Designing an antibody against a Serratia DUF3024 protein

The target is the DUF3024 domain-containing protein from Serratia liquefaciens: MTFDKLELHEVKKEIEAFVEIIRPPKGFRKTLDVAYRIYDQSIEIFMIQPQGNSKTNELIERPTVKICRIREQQEWRVYCMRSTQKWALYEKTKTLVDALNVVRTDQHCCFFG

The starting antibody Fv, numbered sequentially along each chain, is: VH: EVQLVESGGGLVQPGGSLRLSCAASGFTFSEYTMSWVRQAPGKGLEWVANIESDDDDTYYLDSLKGRFTISRDNAKNSLYLQMNSLRAEDTAVYYCARMTPFSEEDGGPWGQGTLVTVSS VL: DIQMTQSPSSLSASVGDRVTITCRASQGIISYLAWYQQKPGKAPKLLLYAGNRLASGVPSRFSGSGSGTDFTLTISSLQPEDFATYYCQQLKTEKLTFGQGTKVEIK

Backbone model:
Amino acid sequence: MTFDKLELHEVKKEIEAFVEIIRPPKGFRKTLDVAYRIYDQSIEIFMIQPQGNSKTNELIERPTVKICRIREQQEWRVYCMRSTQKWALYEKTKTLVDALNVVRTDQHCCFFG
Amino acid sequence: EVQLVESGGGLVQPGGSLRLSCAASGFTFSEYTMSWVRQAPGKGLEWVANIESDDDDTYYLDSLKGRFTISRDNAKNSLYLQMNSLRAEDTAVYYCARMTPFSEEDGGPWGQGTLVTVSS
Amino acid sequence: DIQMTQSPSSLSASVGDRVTITCRASQGIISYLAWYQQKPGKAPKLLLYAGNRLASGVPSRFSGSGSGTDFTLTISSLQPEDFATYYCQQLKTEKLTFGQGTKVEIK
């Protein structure tokens, strides 16, 4: 299942605005940045950063947030990445904007900690 | 090896001017945001100014705006700080720094600093 | 502008002690915070970046935690070479402000 064309436009607009708010300054983005990817009805936000203990300065993607549209329940579900490398449900919201606000607030240091 | 070497410090009277230079080597200077950071004797680190890599946008500690000017010359791998209307409270060691927290270099590249003393 | 407040301003500790230093930002900075160590007469040295990532060559007794506004630096077992002043710095905005520093002294 995927977002339809109108939904996708609105989702991308919201996510791009959000990512721009949480990105580091332009001058640091060669070595630390934030990006997103949309799969089906899910949005994954990830850090782009150097791999630890690597001599090559190779950048890796570290997933930090997953946001899923759950049409059957008329909700959005926000997931954080656990140290076990598994997504854990953090909160359910009624709108994408509310889901992004939950991530921005990061009240329990789940997404960026 | 990444190196940053500051020069141009010295003794100057209040109201005077100095121009600090920082020579960079061992990295692609033009790709990095560069900063000046100062430390008054016995005091903490204070960010002074930075200049971005791609559009030369500049940012200053508010109290220094209008008196200090950061600039860069990418062809010479050099960073500069023009300091005008100097005051006693500007007395400090001035460090040139590449402000990237994700460098492979041990501890990140800071220069050794150059002392500016503003005294009558 | 984002202001960074460190606590405590200084502390005395013995070799082997666990030391915790805190840093609070006046606004949320995600995880864009660096920790530096500075010994007298030397330039600062990067210890941690992105809040909790060790810089190259930094011993594992150093660790960081936090995101948003509240951050901690922990030294799990203080060593003689760790007596220094520690600074946090926010990297969320173009005005790269520092905390006022925390001096760790031998008891």

Every structure and binding outcome here comes from computation, not measurement.

Does predicted binding rise after the replacements VH T33L and F102L? Yes, it rises, and this candidate becomes the working design. In CDR-H1, leucine packs against the target's G27, which threonine only grazed. In CDR-H3, VH L102 keeps the target's T31 and P50 but gives up L32. VH E52 gains a hydrogen bond to the G27 backbone, while VH E104 loses its bond to the target's N57. Closer packing around the glycine may outweigh the losses.

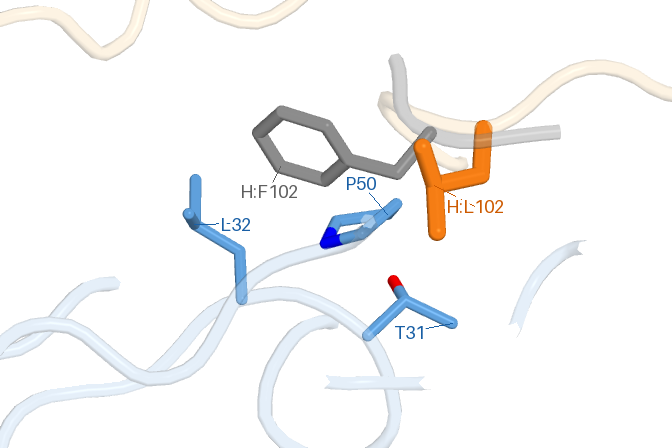
VH F102L beside the target's T31, L32 and P50, with the old side chain gray, the new one orange and target residues blue. Dashes in these pictures mark polar contacts in a single prediction; the description keeps to bonds found in a majority of the models.

Do VL Y32D and K92R raise predicted binding? They don't; they lower it sharply, leaving no reliable pose. VL Y32, in CDR-L1, hydrogen-bonds to the target's I22 backbone and lies against I22, R23, P24, L32 and M47. VL K92, in CDR-L3, bonds to the target's I21 backbone. Arginine keeps lysine's charge, so the likelier problem is a small, charged aspartate on a largely nonpolar patch.

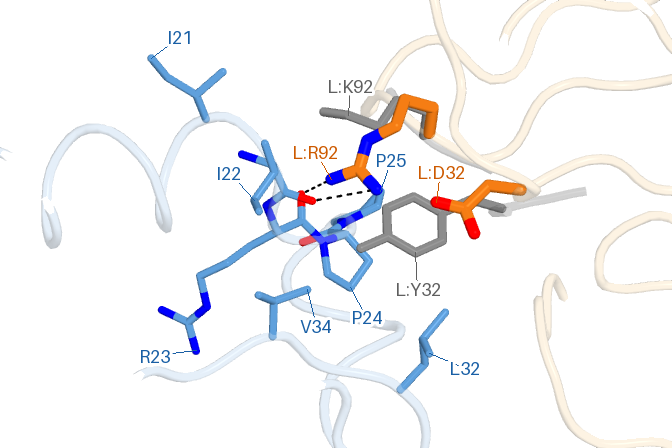
VL Y32D and K92R near the target's I21 to P25, L32 and V34.

Do VH D55Y and VL L96F do anything to predicted binding at all? Yes, they weaken it greatly, and the model cannot place the antibody with confidence. Tyrosine cannot replace the salt bridge from VH D55, in CDR-H2, to the target's K26. Phenylalanine may also crowd the target's F28, where VL L96 of CDR-L3 rests.

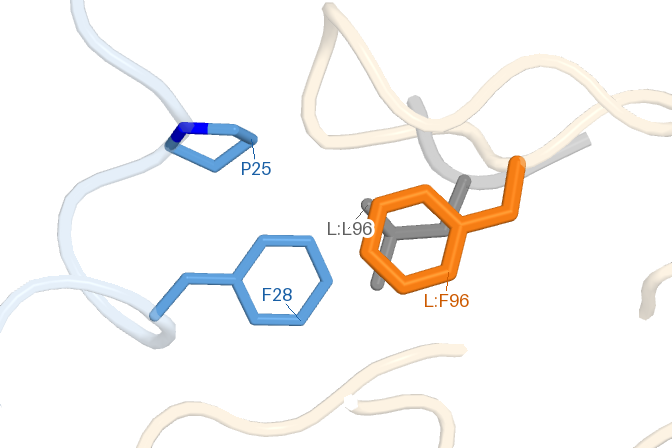
VL L96F beside the target's P25 and F28.

Does predicted binding rise after VH M99Q and VL Y32I? No, it falls steeply, with no dependable pose. Glutamine puts a polar amide where methionine, in CDR-H3, meets the target's F28. Isoleucine stays nonpolar but lacks tyrosine's broad ring and hydroxyl. Either change could be responsible.

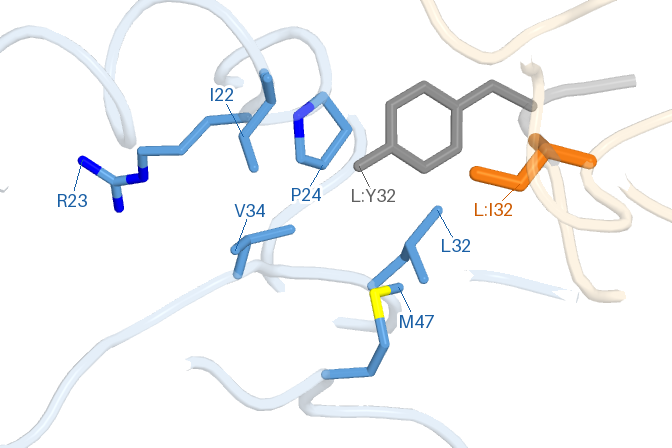
VL Y32I among the target's I22, R23, P24, L32, V34 and M47.

Do VH D55E and P101M, with VL Y32Q and L91I, raise predicted binding? They don't; they lower it greatly, and no convincing pose emerges. Glutamate keeps the charge facing the target's K26, and isoleucine keeps a nonpolar group for its F28. VH P101 only brushes the target's T31 but may stiffen CDR-H3. Losing the VL tyrosine is a plausible cause, though not an isolated one.

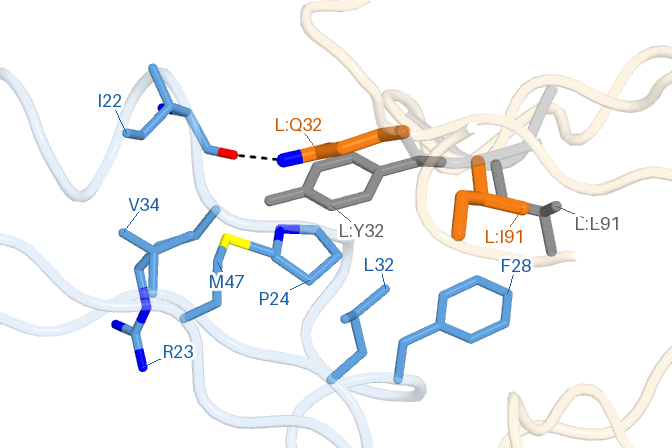
VL Y32Q and L91I near the target's I22, P24, F28, L32 and M47.

Do VL I30L and T93S do anything to predicted binding at all? Yes, they weaken it severely. Yet leucine in CDR-L1 meets the target's I22 and F112 just as isoleucine does, and serine in CDR-L3 grazes its P25 like threonine. The contacts don't explain the drop.

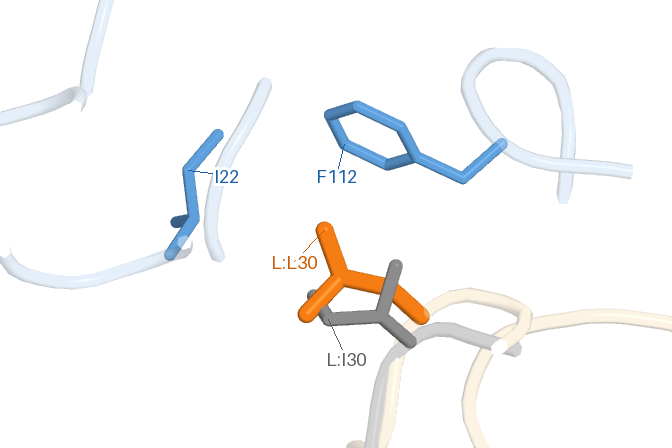
VL I30L beside the target's I22 and F112.

Does predicted binding rise after VH D55G and VL I30T? No, it falls a long way, and the pose becomes uncertain. Glycine removes the carboxylate that pairs with the target's K26, while threonine offers less nonpolar surface to its I22 and F112. Both losses may matter.

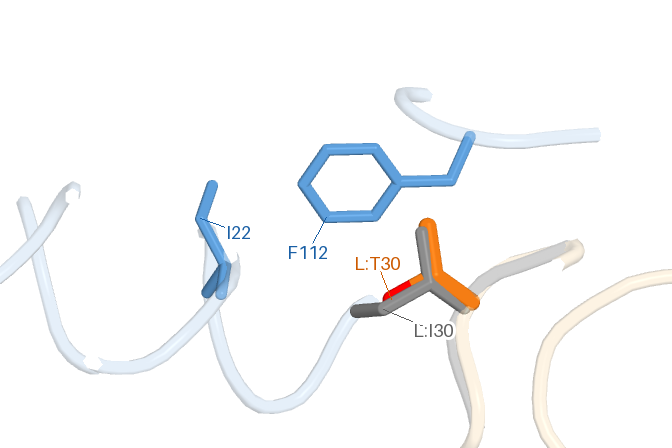
VL I30T, laid onto the earlier design's pose, beside the target's I22 and F112.

Do VH P101D and VL Y32Q raise predicted binding? They don't; they lower it sharply, without a trustworthy pose. Aspartate adds charge and flexibility near the target's T31. Glutamine can form hydrogen bonds, but probably cannot cover the target's P24, L32 and M47 as an aromatic ring does.

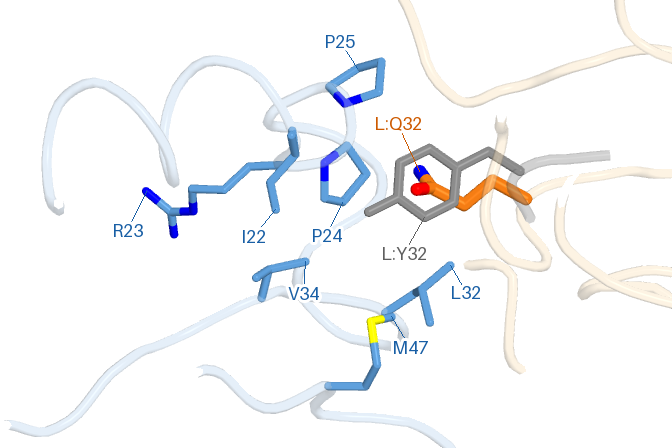
VL Y32Q near the target's I22 to P25, L32, V34 and M47.

Do VH L33I and VL Y32K do anything to predicted binding at all? Yes, they weaken it greatly, and no credible pose remains. Isoleucine alters the branching against the target's G27. Lysine looks more disruptive, trading the ring for a flexible, positively charged chain near the target's R23.

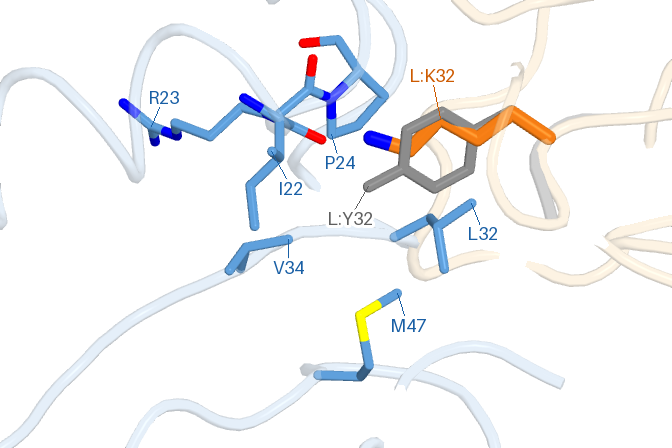
VL Y32K, laid onto the earlier design's pose, near the target's I22, R23, P24, L32 and M47.

Does predicted binding rise after VH L33P and D54S? No, it stays about flat, so the working design is unchanged. Proline keeps the contact with the target's G27 and also reaches F28. Serine, like the aspartate before it, only skims the target's K26, so little seems to be lost.

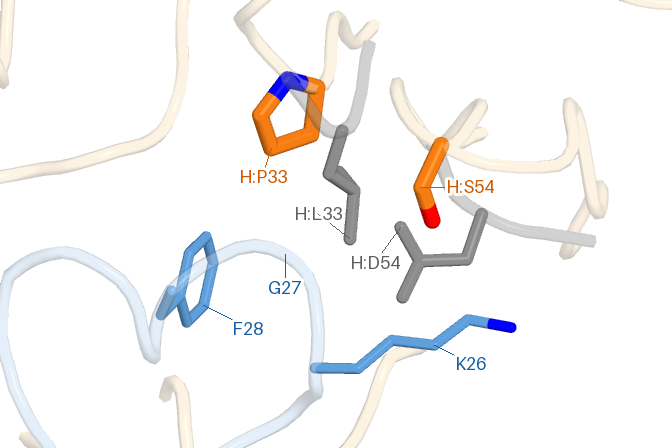
VH L33P and D54S beside the target's K26, G27 and F28.

Do VH E52D and S53P, with VL R53N and S56T, raise predicted binding? They do, and this candidate is the new working design. In CDR-H2, VH D52 trades glutamate's hydrogen bond to the target's G27 backbone for a salt bridge with K26, and VH P53 settles against G27, which serine hardly reached. In CDR-L2, arginine sat close to the target's like-charged R62, whereas asparagine hydrogen-bonds to its Q49. VL T56 makes only a faint new contact with the target's N53. VH D54 also gains a salt bridge to the target's K30, and VL K92 a bond to its R23 backbone. Better charge matching is a likely explanation, though no single replacement can be credited.

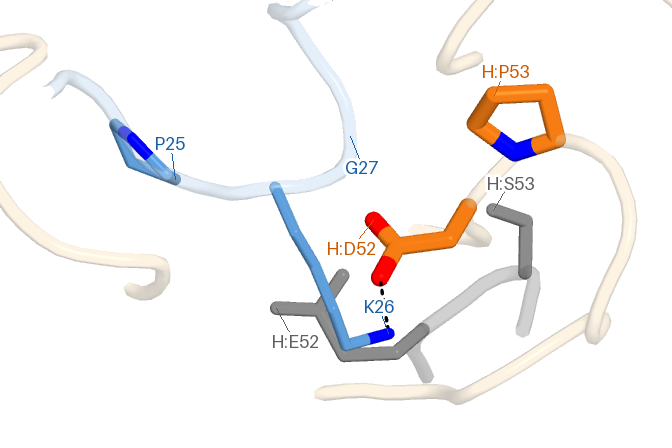
VH E52D and S53P beside the target's P25, K26 and G27.

Do VL Y32R and T56P do anything to predicted binding at all? Yes, they weaken it greatly. Arginine keeps the hydrogen bond to the target's I22 backbone, but of tyrosine's packing only P24 remains. Proline loses the faint contact with the target's N53. The pose shifts, parting VL S31 from the target's F112, VL S67 from its D106 and VL K92 from its R23. The hydrogen bond apparently cannot stand in for the ring.

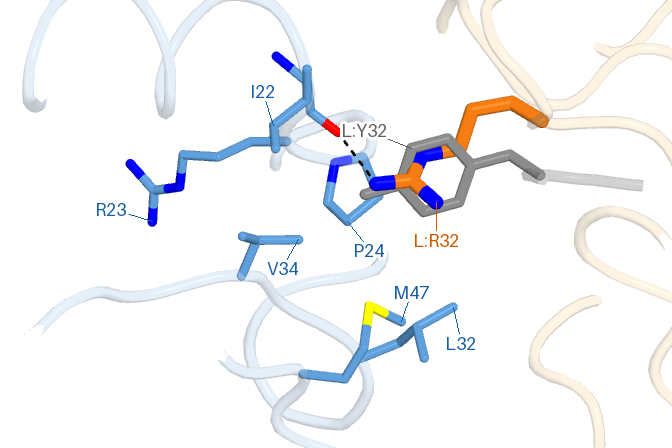
VL Y32R among the target's I22, R23, P24, L32, V34 and M47.

Does predicted binding rise after VH E31N and L33N, with VL S31D and Y32R? No, it falls sharply. VH N31 moves closer to the target's K30, but VH N33 keeps only F28 and loses G27. VL D31 loses serine's hydrogen bond to the target's F112 backbone, and VL R32 holds on to I22 alone. In the shifted pose VH gains contacts while VL I30, S67 and L91 lose theirs, suggesting that VH cannot make up for a loosened VL.

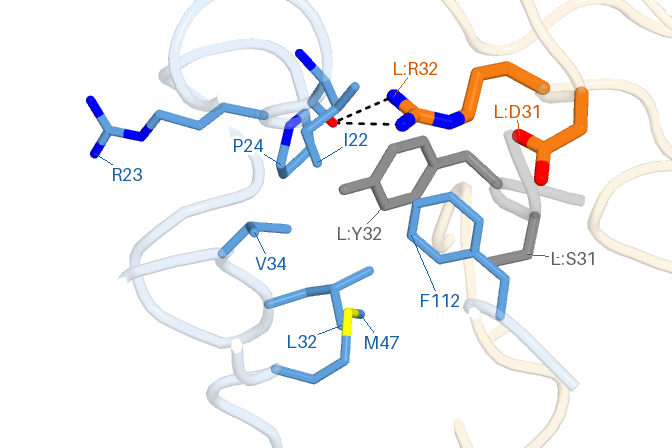
VL Y32R and S31D near the target's I22, P24, L32, M47 and F112.

Do VL S31N and L91T raise predicted binding? They do, and both enter the working design. Asparagine, like serine, lies against the target's F112 and hydrogen-bonds to its backbone. Threonine takes over leucine's contact with the target's F28. The partners are unchanged, so the contacts leave the gain unexplained.

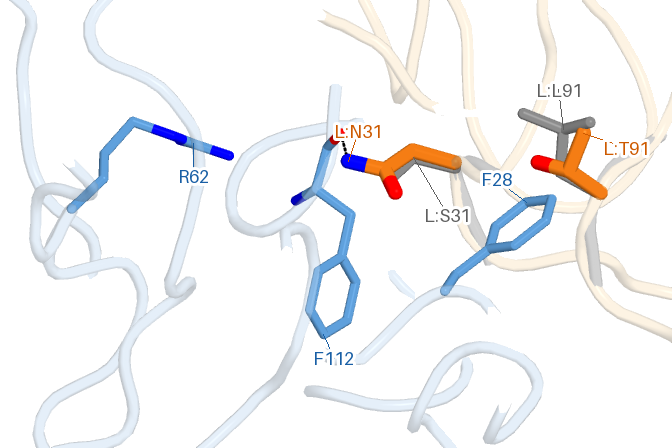
VL S31N and L91T near the target's F28, R62 and F112.

Do VH D57K and VL Y32I do anything to predicted binding at all? Yes, they weaken it. Lysine in CDR-H2 forfeits aspartate's salt bridge to the target's K26, and VH D52 loses its bridge too. Isoleucine retains only the target's P24, without the backbone hydrogen bond. VH S103 gains a bond to the target's N57, apparently too little to compensate.

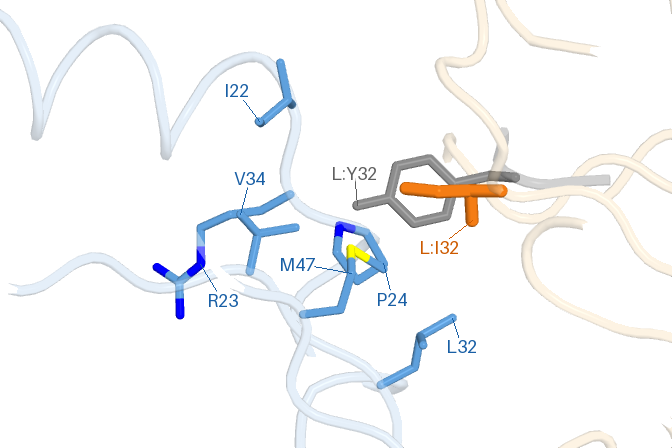
VL Y32I among the target's I22, R23, P24, L32, V34 and M47.

The best design overall carries VH T33L, E52D, S53P and F102L with VL S31N, R53N, S56T and L91T. It is predicted to bind far better than the start, with a confidently modelled interface: VH: EVQLVESGGGLVQPGGSLRLSCAASGFTFSEYLMSWVRQAPGKGLEWVANIDPDDDDTYYLDSLKGRFTISRDNAKNSLYLQMNSLRAEDTAVYYCARMTPLSEEDGGPWGQGTLVTVSS VL: DIQMTQSPSSLSASVGDRVTITCRASQGIINYLAWYQQKPGKAPKLLLYAGNNLATGVPSRFSGSGSGTDFTLTISSLQPEDFATYYCQQTKTEKLTFGQGTKVEIK

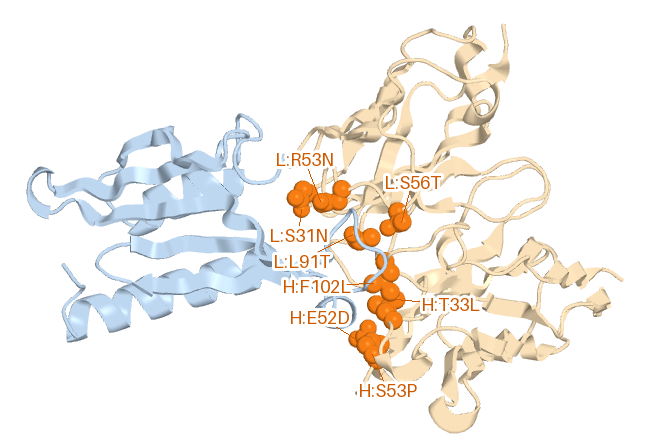
The final complex, with the target pale blue, the binder pale orange and side chains that differ from the start as orange spheres.

What does this target want from a binder? The predictions favor tyrosine at VL 32, spread across the target's I22 to P24, L32 and M47. Every candidate replacing it fares worse, although each carries other changes too. Nearby, they favor isoleucine at VL 30 and a neutral hydrogen-bonding residue at VL 31 for the target's F112, with VL S67 bonding to D106 and VL K92 to the I21 and R23 backbone.

They also favor aspartates at VH 52, 55 and 57 for the target's K26, and at VH 54 for its K30. Leucine or proline at VH 33 and proline at VH 53 suit its G27, while VL T91 and L96 meet its F28 and VH L102 its T31. A neutral amide at VL 53 suits the target's Q49. The predictions argue against positive charge facing the target's K26 or R62, against trading away the VL tyrosine, and against assuming that conservative replacements are harmless.